# Fitting an antibody to a mixed aromatic and charged surface

How can an antibody cover exposed aromatic rings without stranding the charged and polar groups beside them? That is the problem posed by this helix-and-loop site on a calcium/calmodulin-dependent protein kinase II association-domain-containing protein from the Terrabacteria group. All structures and binding effects here are computed, not measured.

Target: MANNPGTTEEEIWNTLHRHLHSVFSRDVATYKATTGEDLSLYEWFITPHRQDGLDFHFFMIKHGWAGTDANFRYDLWEPRLQLYGTPGAETTAVVSYTFMLSVATADETITHRQHNESRVLIKGEHGWQIVHVHKSPSWAAPYQAG

Starting antibody Fv: VH: QVQLQESGPGLVKPSETLSLTCTVSGFITDEDYFHWVRQAPGKGLEWLGVIFVSGYTQYNTPFTSRLTISVDTSKNQFSLKLSSVTAADTAVYYCARSDIDDGAHWGQGTLVTVSS VL: EIVLTQSPDFQSVTPKEKVTITCRASQSVSDSLHWYQQKPDQSPKLLIKHVSTLESGIPSRFSGSGSGTDFTLTINSLEAEDAATYYCQQEKGLPFTFGQGTKLEIK

Folding the sequences together gives this model.
Amino acid sequence: MANNPGTTEEEIWNTLHRHLHSVFSRDVATYKATTGEDLSLYEWFITPHRQDGLDFHFFMIKHGWAGTDANFRYDLWEPRLQLYGTPGAETTAVVSYTFMLSVATADETITHRQHNESRVLIKGEHGWQIVHVHKSPSWAAPYQAG
Amino acid sequence: QVQLQESGPGLVKPSETLSLTCTVSGFITDEDYFHWVRQAPGKGLEWLGVIFVSGYTQYNTPFTSRLTISVDTSKNQFSLKLSSVTAADTAVYYCARSDIDDGAHWGQGTLVTVSS
Amino acid sequence: EIVLTQSPDFQSVTPKEKVTITCRASQSVSDSLHWYQQKPDQSPKLLIKHVSTLESGIPSRFSGSGSGTDFTLTINSLEAEDAATYYCQQEKGLPFTFGQGTKLEIK
């Protein structure tokens, strides 16, 4: 039901991918269009404190990414969508996944970074927008079940 | 039409803290950000750091241990503190305002001399 | 850190001549390059942003060109009031950096 082309699920994943791509392509207009003005965010590798609002993120998108001359790819591992509201008129979504970033630098070295993310999206007047982000380290568990 | 004015003491003793304030006239939005830049006499321009209305900062690497930039939104003021100054910190200090379209409009600058 | 190198450091110029100042970046800055004019005892004034976009109120004799690592500021008919030091600045990445400056004087 939720997985048809043009479905709410597809719309949410498309919004997320546009949002993520905008960060690495320095596309502030798309970032703004896919993000709520009251965004709250935890991103431990930048600061331990909650970040509120968009101003710092606009700046970091434009000026903070050292690898903008390099090719990049990202992948979402084990993606999950939880959708809430009246069927066909949903208002709230939670997406969860492991985020994998691969960057090829000018010397042809490929580096990988990964972490877990969860995001909350709200359906507003202008479509789905991200309003909360939580990022956390991803680790190989030392006591993995066999 | 950007109206920025730096203020603070023009003379600071070595090893003390240089403290400056930038007062912004007019309306400030969440899309604005503010820089501190300095220029030693007869020398070029050196970017020190940036602050946002939210209070978040980014500092030029050589200054991260000595520089603090802060904001008081109730007064439309941004402040700079540079600790443990030496004669090498003698410069004209500028604050500057940028918006989402980048590029900056600068205040008049204030000369700070570090001398005994 | 992205280093910007301007050429020449100094130029003495006759009024009405065309002046060209270059700025070379140590790595690509794409189009995130701006030009500032600083007259004696004044603060820098933004002339051109994003390589070629002229700021409001700046005379049309000023123009900018280039991309990537090589950029040029051109003054197409120098006026006496253009005697100043000119700086390029990059905002591609932190820390933001300036060229060392090019001083223009009138003969």

Numbering is sequential along each chain. Initially, heavy-chain Y33, V50 and F52 and light-chain L94 and F96 surround target F59, while polar groups meet target D55, K62 and H63. Each mutant is compared with the template, the best design so far.

## Heavy-chain S54→D

Q: What happens when this CDR-H2 serine becomes an acid?

A: The mutation is predicted to impair binding. Serine hydrogen-bonds to target D55, so aspartate would plausibly bring repulsion instead, though the mutant yields no reliable structure. Serine stays.

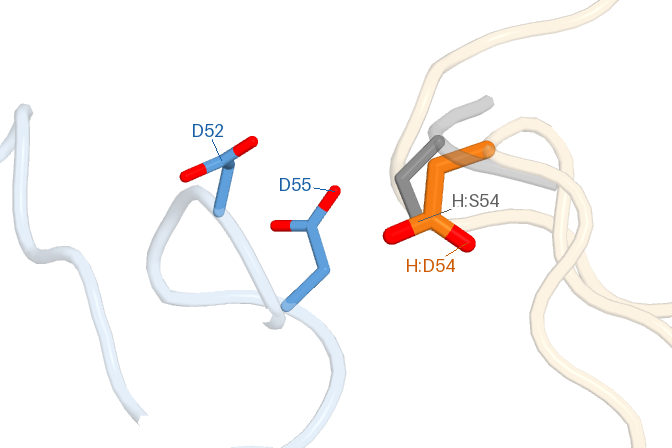
Heavy-chain S54→D near target D52 and D55, with the old side chain gray, the new one orange and target residues blue. Only one of the repeated predictions is pictured each time, with dashes for its possible hydrogen bonds; some don't hold up in repeat predictions, and the text doesn't count them.

## Heavy-chain Y33→L

Q: Can leucine stand in for this CDR-H1 tyrosine?

A: The mutant is expected to be a weaker binder and is dropped. Tyrosine rests against target F59. Leucine may cover that ring less well, but its placement is uncertain.

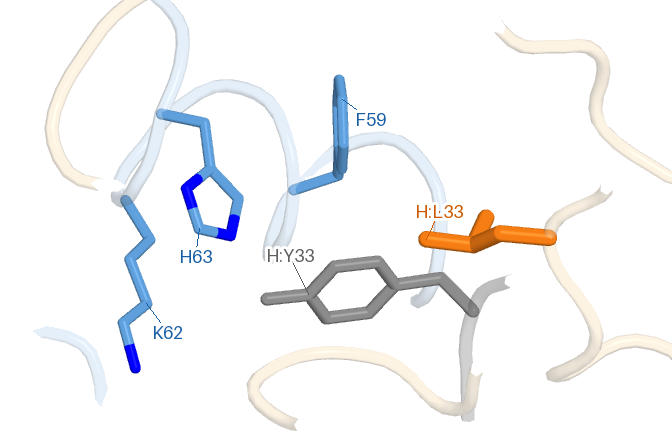
Heavy-chain Y33→L near target F59, K62 and H63.

## Heavy-chain Y33→L/I100→L

Q: What if a leucine in CDR-H3 accompanies that mutation?

A: The pair is predicted to be deleterious, leaving the template unchanged. Heavy-chain I100 hydrogen-bonds to target K62 through its backbone, which leucine could also do. Without a dependable model, its role cannot be separated from the loss of tyrosine.

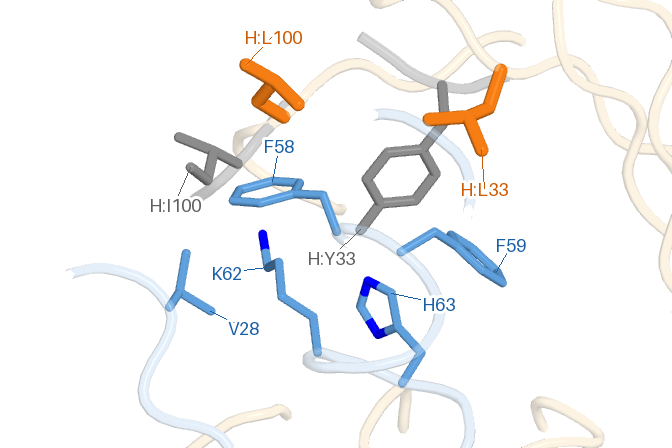
Heavy-chain Y33→L/I100→L near target V28, F58, F59, K62 and H63.

## Heavy-chain D102→Y / light-chain F96→L

Q: What follows from adding a ring to CDR-H3 and removing one from CDR-L3?

A: Binding is predicted to improve greatly, and this becomes the template. Heavy-chain D102 forms a salt bridge with target K62 and a hydrogen bond with H63; tyrosine instead bonds to the K62 backbone, still lying against H63. Light-chain F96 touches target F59 and H63, whereas leucine only grazes F59.

The antibody also shifts: heavy-chain D30 reaches target F58, and the backbones of heavy-chain V53 and S54 bond to target D55, while heavy-chain V50 leaves target F59. This comparison alone credits neither mutation.

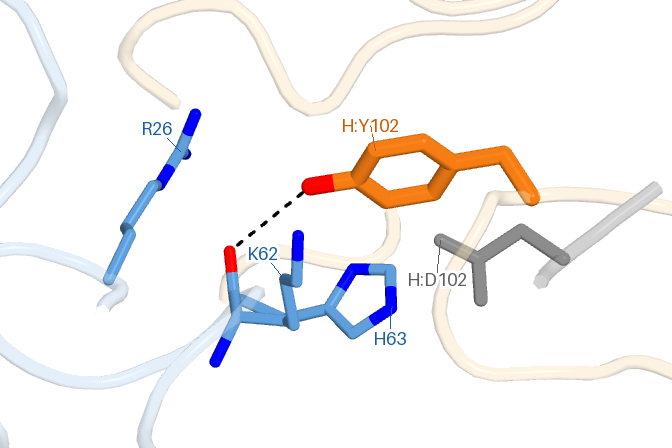
Heavy-chain D102→Y near target R26, K62 and H63.

## Light-chain S32→F/L94→F

Q: How do phenylalanines fare in CDR-L1 and CDR-L3?

A: Together they are predicted to impair binding, and neither is kept. Light-chain S32 skims target R26 and H63, while its replacement presses against H63. Light-chain position 94 retains target F59 but trades F56 for W65. Hydrogen bonds rearrange: target H63, for example, exchanges heavy-chain Y33 for light-chain E91. These trades reveal no clear cause.

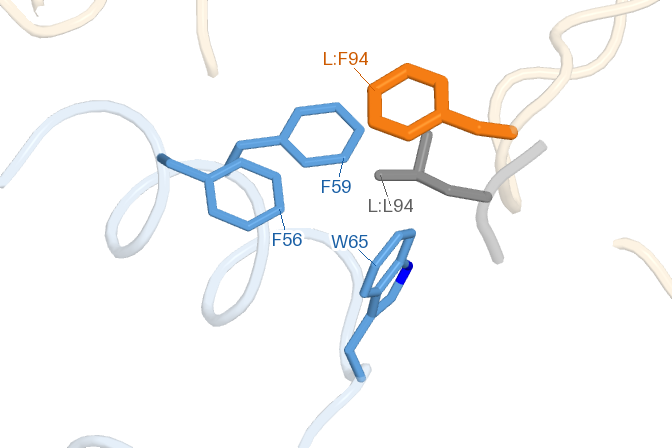
Light-chain L94→F near target F56, F59 and W65.

## Light-chain L96→F

Q: What does restoring this phenylalanine alone do?

A: The reversal is predicted to be deleterious, so leucine stays. The ring makes fuller contact with target F59, but hydrogen bonds from heavy-chain Y33 to target H63 and heavy-chain Y102 to the target K62 backbone disappear. Its bulk may keep neighbors from settling.

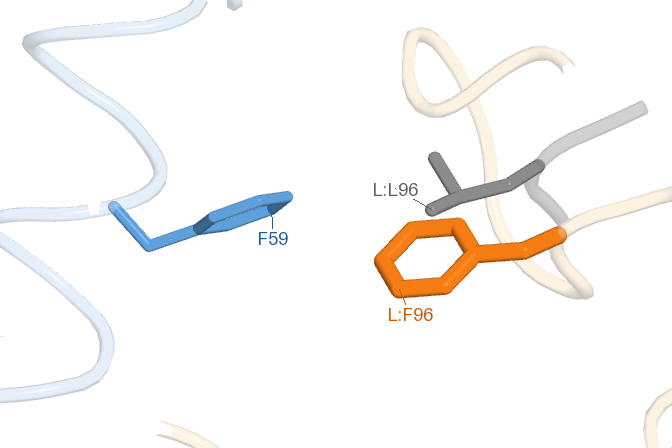
Light-chain L96→F beside target F59.

## Heavy-chain Y102→D

Q: What does restoring this aspartate alone do?

A: The mutant is expected to be a stronger binder and becomes the template. Tyrosine's contacts with target K62 and H63 vanish, and aspartate finds no lasting partner. However, target H63 exchanges its bond to heavy-chain Y33 for bonds to light-chain S32 and the heavy-chain I100 backbone, possibly a better arrangement.

Only light-chain F96→L now distinguishes the template from the start, which isolates it as the source of the predicted gain so far.

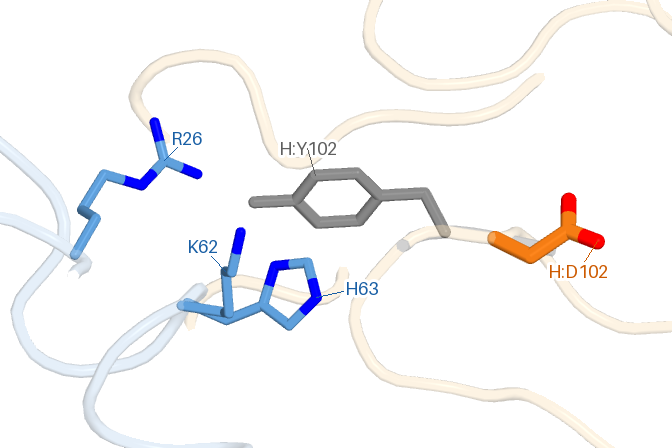
Heavy-chain Y102→D near target R26, K62 and H63.

## Heavy-chain V53→K / light-chain L94→F

Q: How does a CDR-H2 lysine combine with this CDR-L3 phenylalanine?

A: The combination is predicted to be beneficial, and both mutations carry forward. Light-chain L94 touches target F59, while phenylalanine spans F56 and F59. Heavy-chain position 53 keeps its backbone bond to target D55, and lysine's charge may complement that acid. Either could contribute, despite the loss of salt bridges from heavy-chain D30 and E31 to target K32.

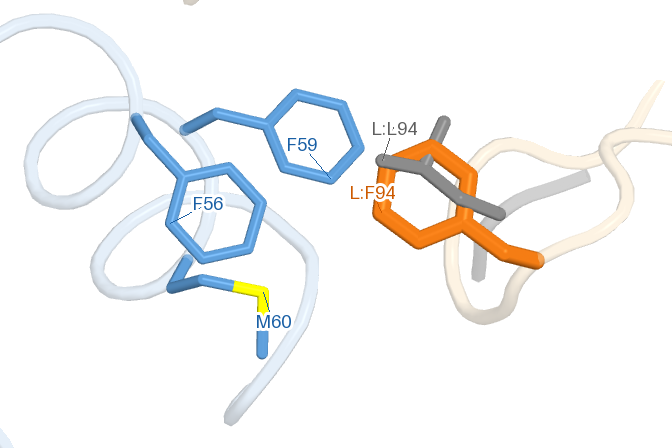
Light-chain L94→F near target F56, F59 and M60.

## Heavy-chain D30→E / light-chain S32→Y

Q: What comes of enlarging a residue in each chain's first CDR?

A: This is predicted to impair binding severely, and the template stands. Glutamate remains against target F58 and near the like charge of D55, but loses aspartate's packing with D55. Tyrosine replaces serine's hydrogen bond to target H63 with bonds to R26 and the K62 backbone.

Although CDR-H3 gains bonds to target K62, heavy-chain I100 loses target V28, F58 and H63. The new polar contacts may be poor compensation for that displacement.

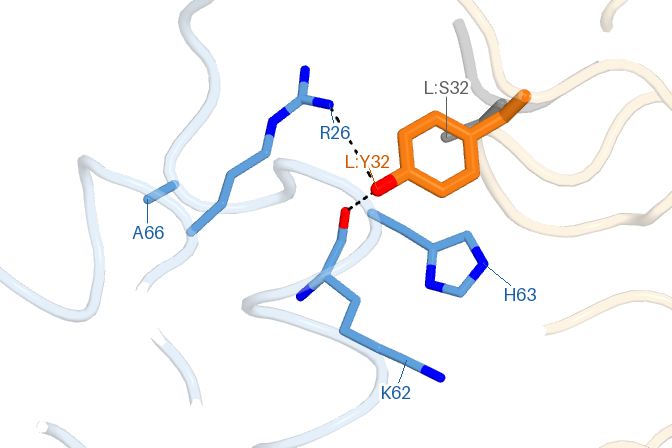
Light-chain S32→Y near target R26, K62, H63 and A66.

## Heavy-chain D30→S / light-chain F94→L

Q: What if both of these side chains shrink?

A: A much weaker binder is expected, so both mutations are discarded. Serine removes a charge near target D55 but scarcely reaches D55 or F58, which aspartate contacts. Leucine gives up phenylalanine's hold on target F56 and F59. Lost packing at either position could explain the result.

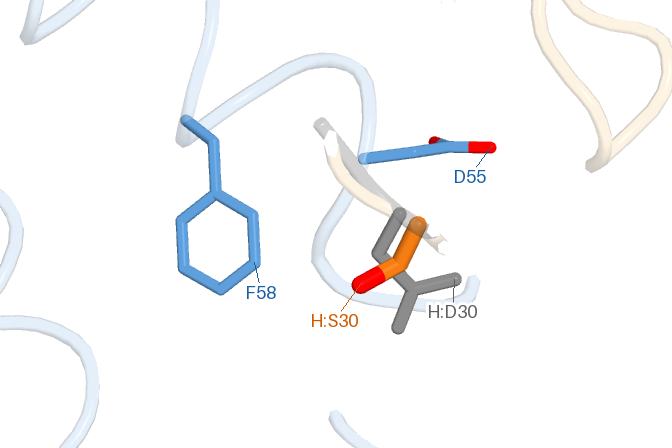
Heavy-chain D30→S near target D55 and F58.

## Light-chain L96→V

Q: Does shortening this leucine matter?

A: The mutation is predicted to be neutral, and the template keeps leucine. Leucine only brushes target F59 and valine makes no persistent contact, so there seems little to lose.

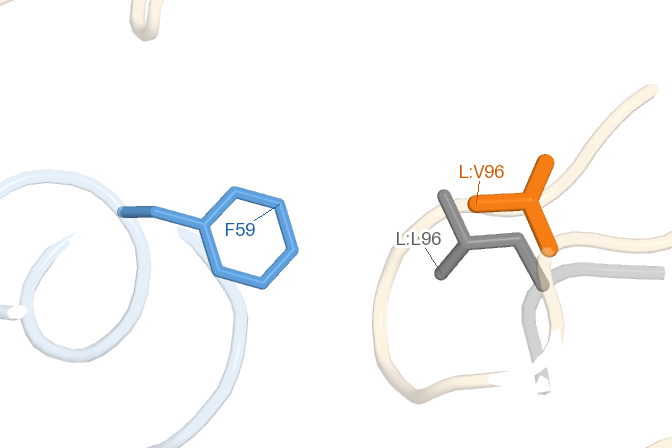
Light-chain L96→V beside target F59.

## Heavy-chain Y56→F / light-chain K92→S

Q: What is the effect of removing a CDR-H2 hydroxyl and a CDR-L3 charge?

A: Predicted binding is essentially unchanged, and the template is retained. Either heavy-chain ring lies against target T47 and F56, suggesting that the hydroxyl is dispensable. Serine loses lysine's bond to the target G64 backbone and its contact with A66. New hydrogen bonds from light-chain S30 to target R26 and T68 may compensate.

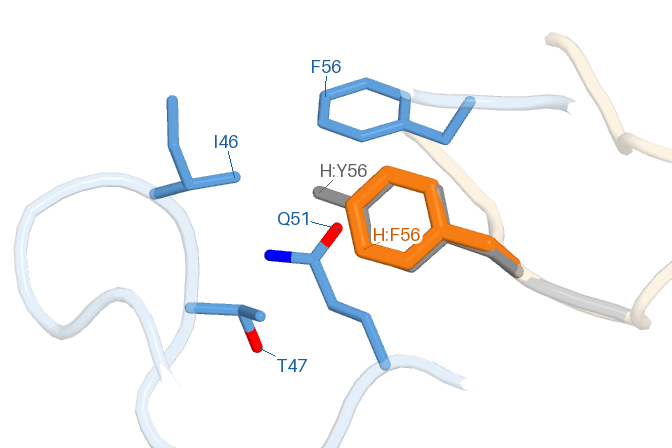
Heavy-chain Y56→F near target I46, T47, Q51 and F56.

## Heavy-chain D30→R/S54→Y

Q: How do arginine and tyrosine fare around target D55?

A: They are predicted to be strongly deleterious and are not adopted. Arginine might suit target D55 better than the nearby aspartate does, but tyrosine may not fit where serine bonds to it through both backbone and side chain. No trustworthy structure emerges to check this.

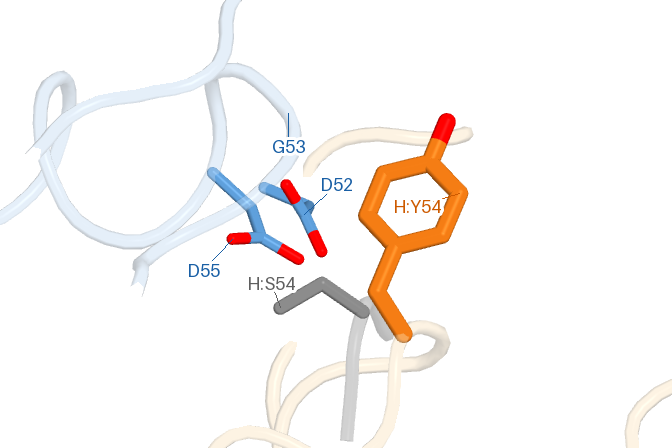
Heavy-chain S54→Y, laid onto the template's pose, near target D52, G53 and D55.

## Heavy-chain I100→F / light-chain S30→G

Q: What results from a ring in CDR-H3 and a glycine in CDR-L1?

A: The mutant is expected to be a far weaker binder and is set aside. Isoleucine nestles among target V28, F58 and K62 and bonds through its backbone to H63; phenylalanine offers only a backbone bond to K62. Glycine loses serine's contact with target A66 and hardly reaches T68. The ring may fit poorly, though glycine's flexibility could also contribute.

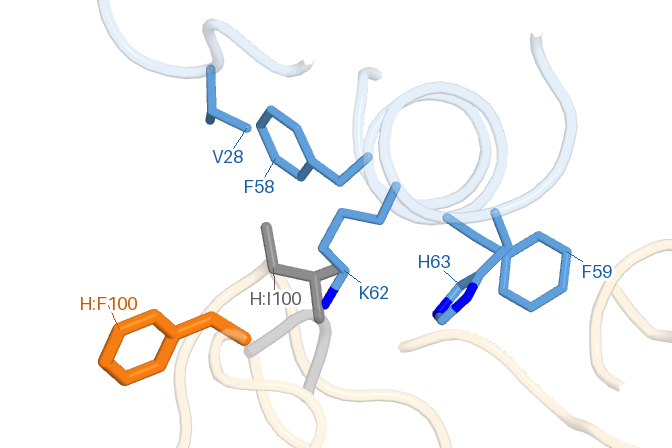
Heavy-chain I100→F near target V28, F58, F59, K62 and H63.

## Heavy-chain Y33→F / light-chain L96→W

Q: How does target F59 accommodate phenylalanine and tryptophan as neighbors?

A: The pair is predicted to impair binding greatly, so the template holds. Tyrosine contacts target F59 and leucine just reaches it, but their replacements cannot be placed reliably. Crowding by tryptophan would agree with the earlier phenylalanine result at light-chain 96, although the missing hydroxyl may matter too.

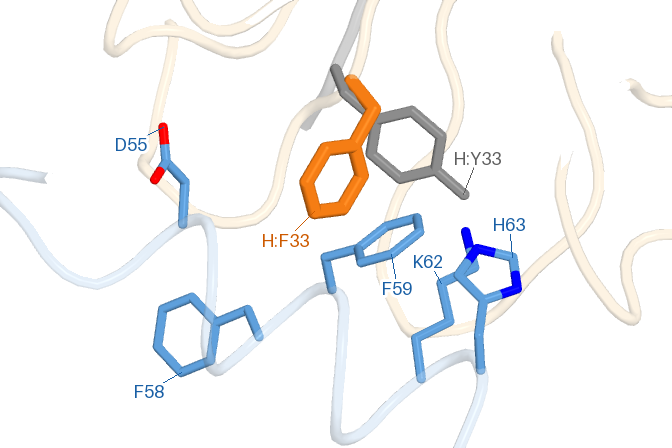
Heavy-chain Y33→F near target D55, F58, F59, K62 and H63.

## Light-chain S32→Q/E91→L

Q: What happens with glutamine and leucine flanking target H63?

A: A weaker binder is expected, and neither mutation is kept. Both original residues touch and hydrogen-bond to target H63. Glutamine preserves both roles, whereas leucine can only pack. That lost bond may be responsible, as may the withdrawal of light-chain S30 and K92 from target A66.

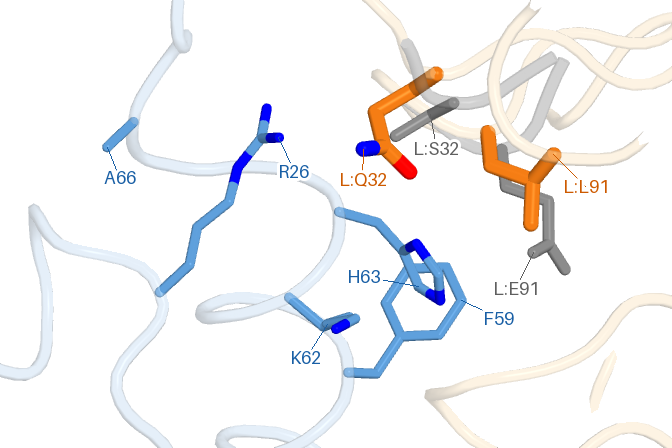
Light-chain S32→Q/E91→L near target R26, F59, K62, H63 and A66.

## Heavy-chain V53→K / light-chain L94→F/F96→L

The best design overall carries these mutations and is expected to be a much stronger binder than the start.

Final Fv: VH: QVQLQESGPGLVKPSETLSLTCTVSGFITDEDYFHWVRQAPGKGLEWLGVIFKSGYTQYNTPFTSRLTISVDTSKNQFSLKLSSVTAADTAVYYCARSDIDDGAHWGQGTLVTVSS VL: EIVLTQSPDFQSVTPKEKVTITCRASQSVSDSLHWYQQKPDQSPKLLIKHVSTLESGIPSRFSGSGSGTDFTLTINSLEAEDAATYYCQQEKGFPLTFGQGTKLEIK

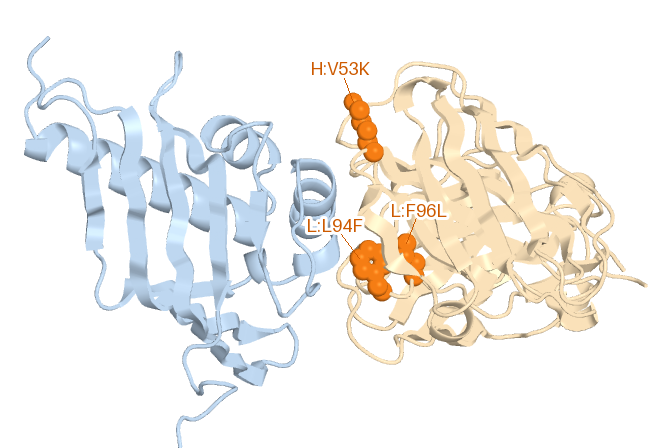
The final complex, with the target pale blue, the binder pale orange and side chains that differ from the start as orange spheres.

The predictions favor aromatic cover for target F56 and F59, supplied by heavy-chain Y33, F52 and Y56 and light-chain F94. Beside those rings, light-chain 96 does better as leucine or valine than as phenylalanine, even though it then hardly meets the target. Branched, aliphatic heavy-chain I100 appears suited to the surface formed by target V28, F58 and K62.

Around this core, the models favor polar partners: heavy-chain S54 and the K53 backbone for target D55, and light-chain S32 and E91 for target H63. Salt bridges join heavy-chain D101 to target K62 and light-chain D31 to target R26, although neither acid is varied here.

Single mutations argue against an acid at heavy-chain 54, leucine at heavy-chain 33, tyrosine at heavy-chain 102 and phenylalanine at light-chain 96. Paired mutations caution, less conclusively, against bulk at light-chain 32 or heavy-chain 54 and 100, and against replacing heavy-chain D30 or light-chain E91. Overall, predicted binding is best when the target's rings are covered and its polar groups can still reach their partners.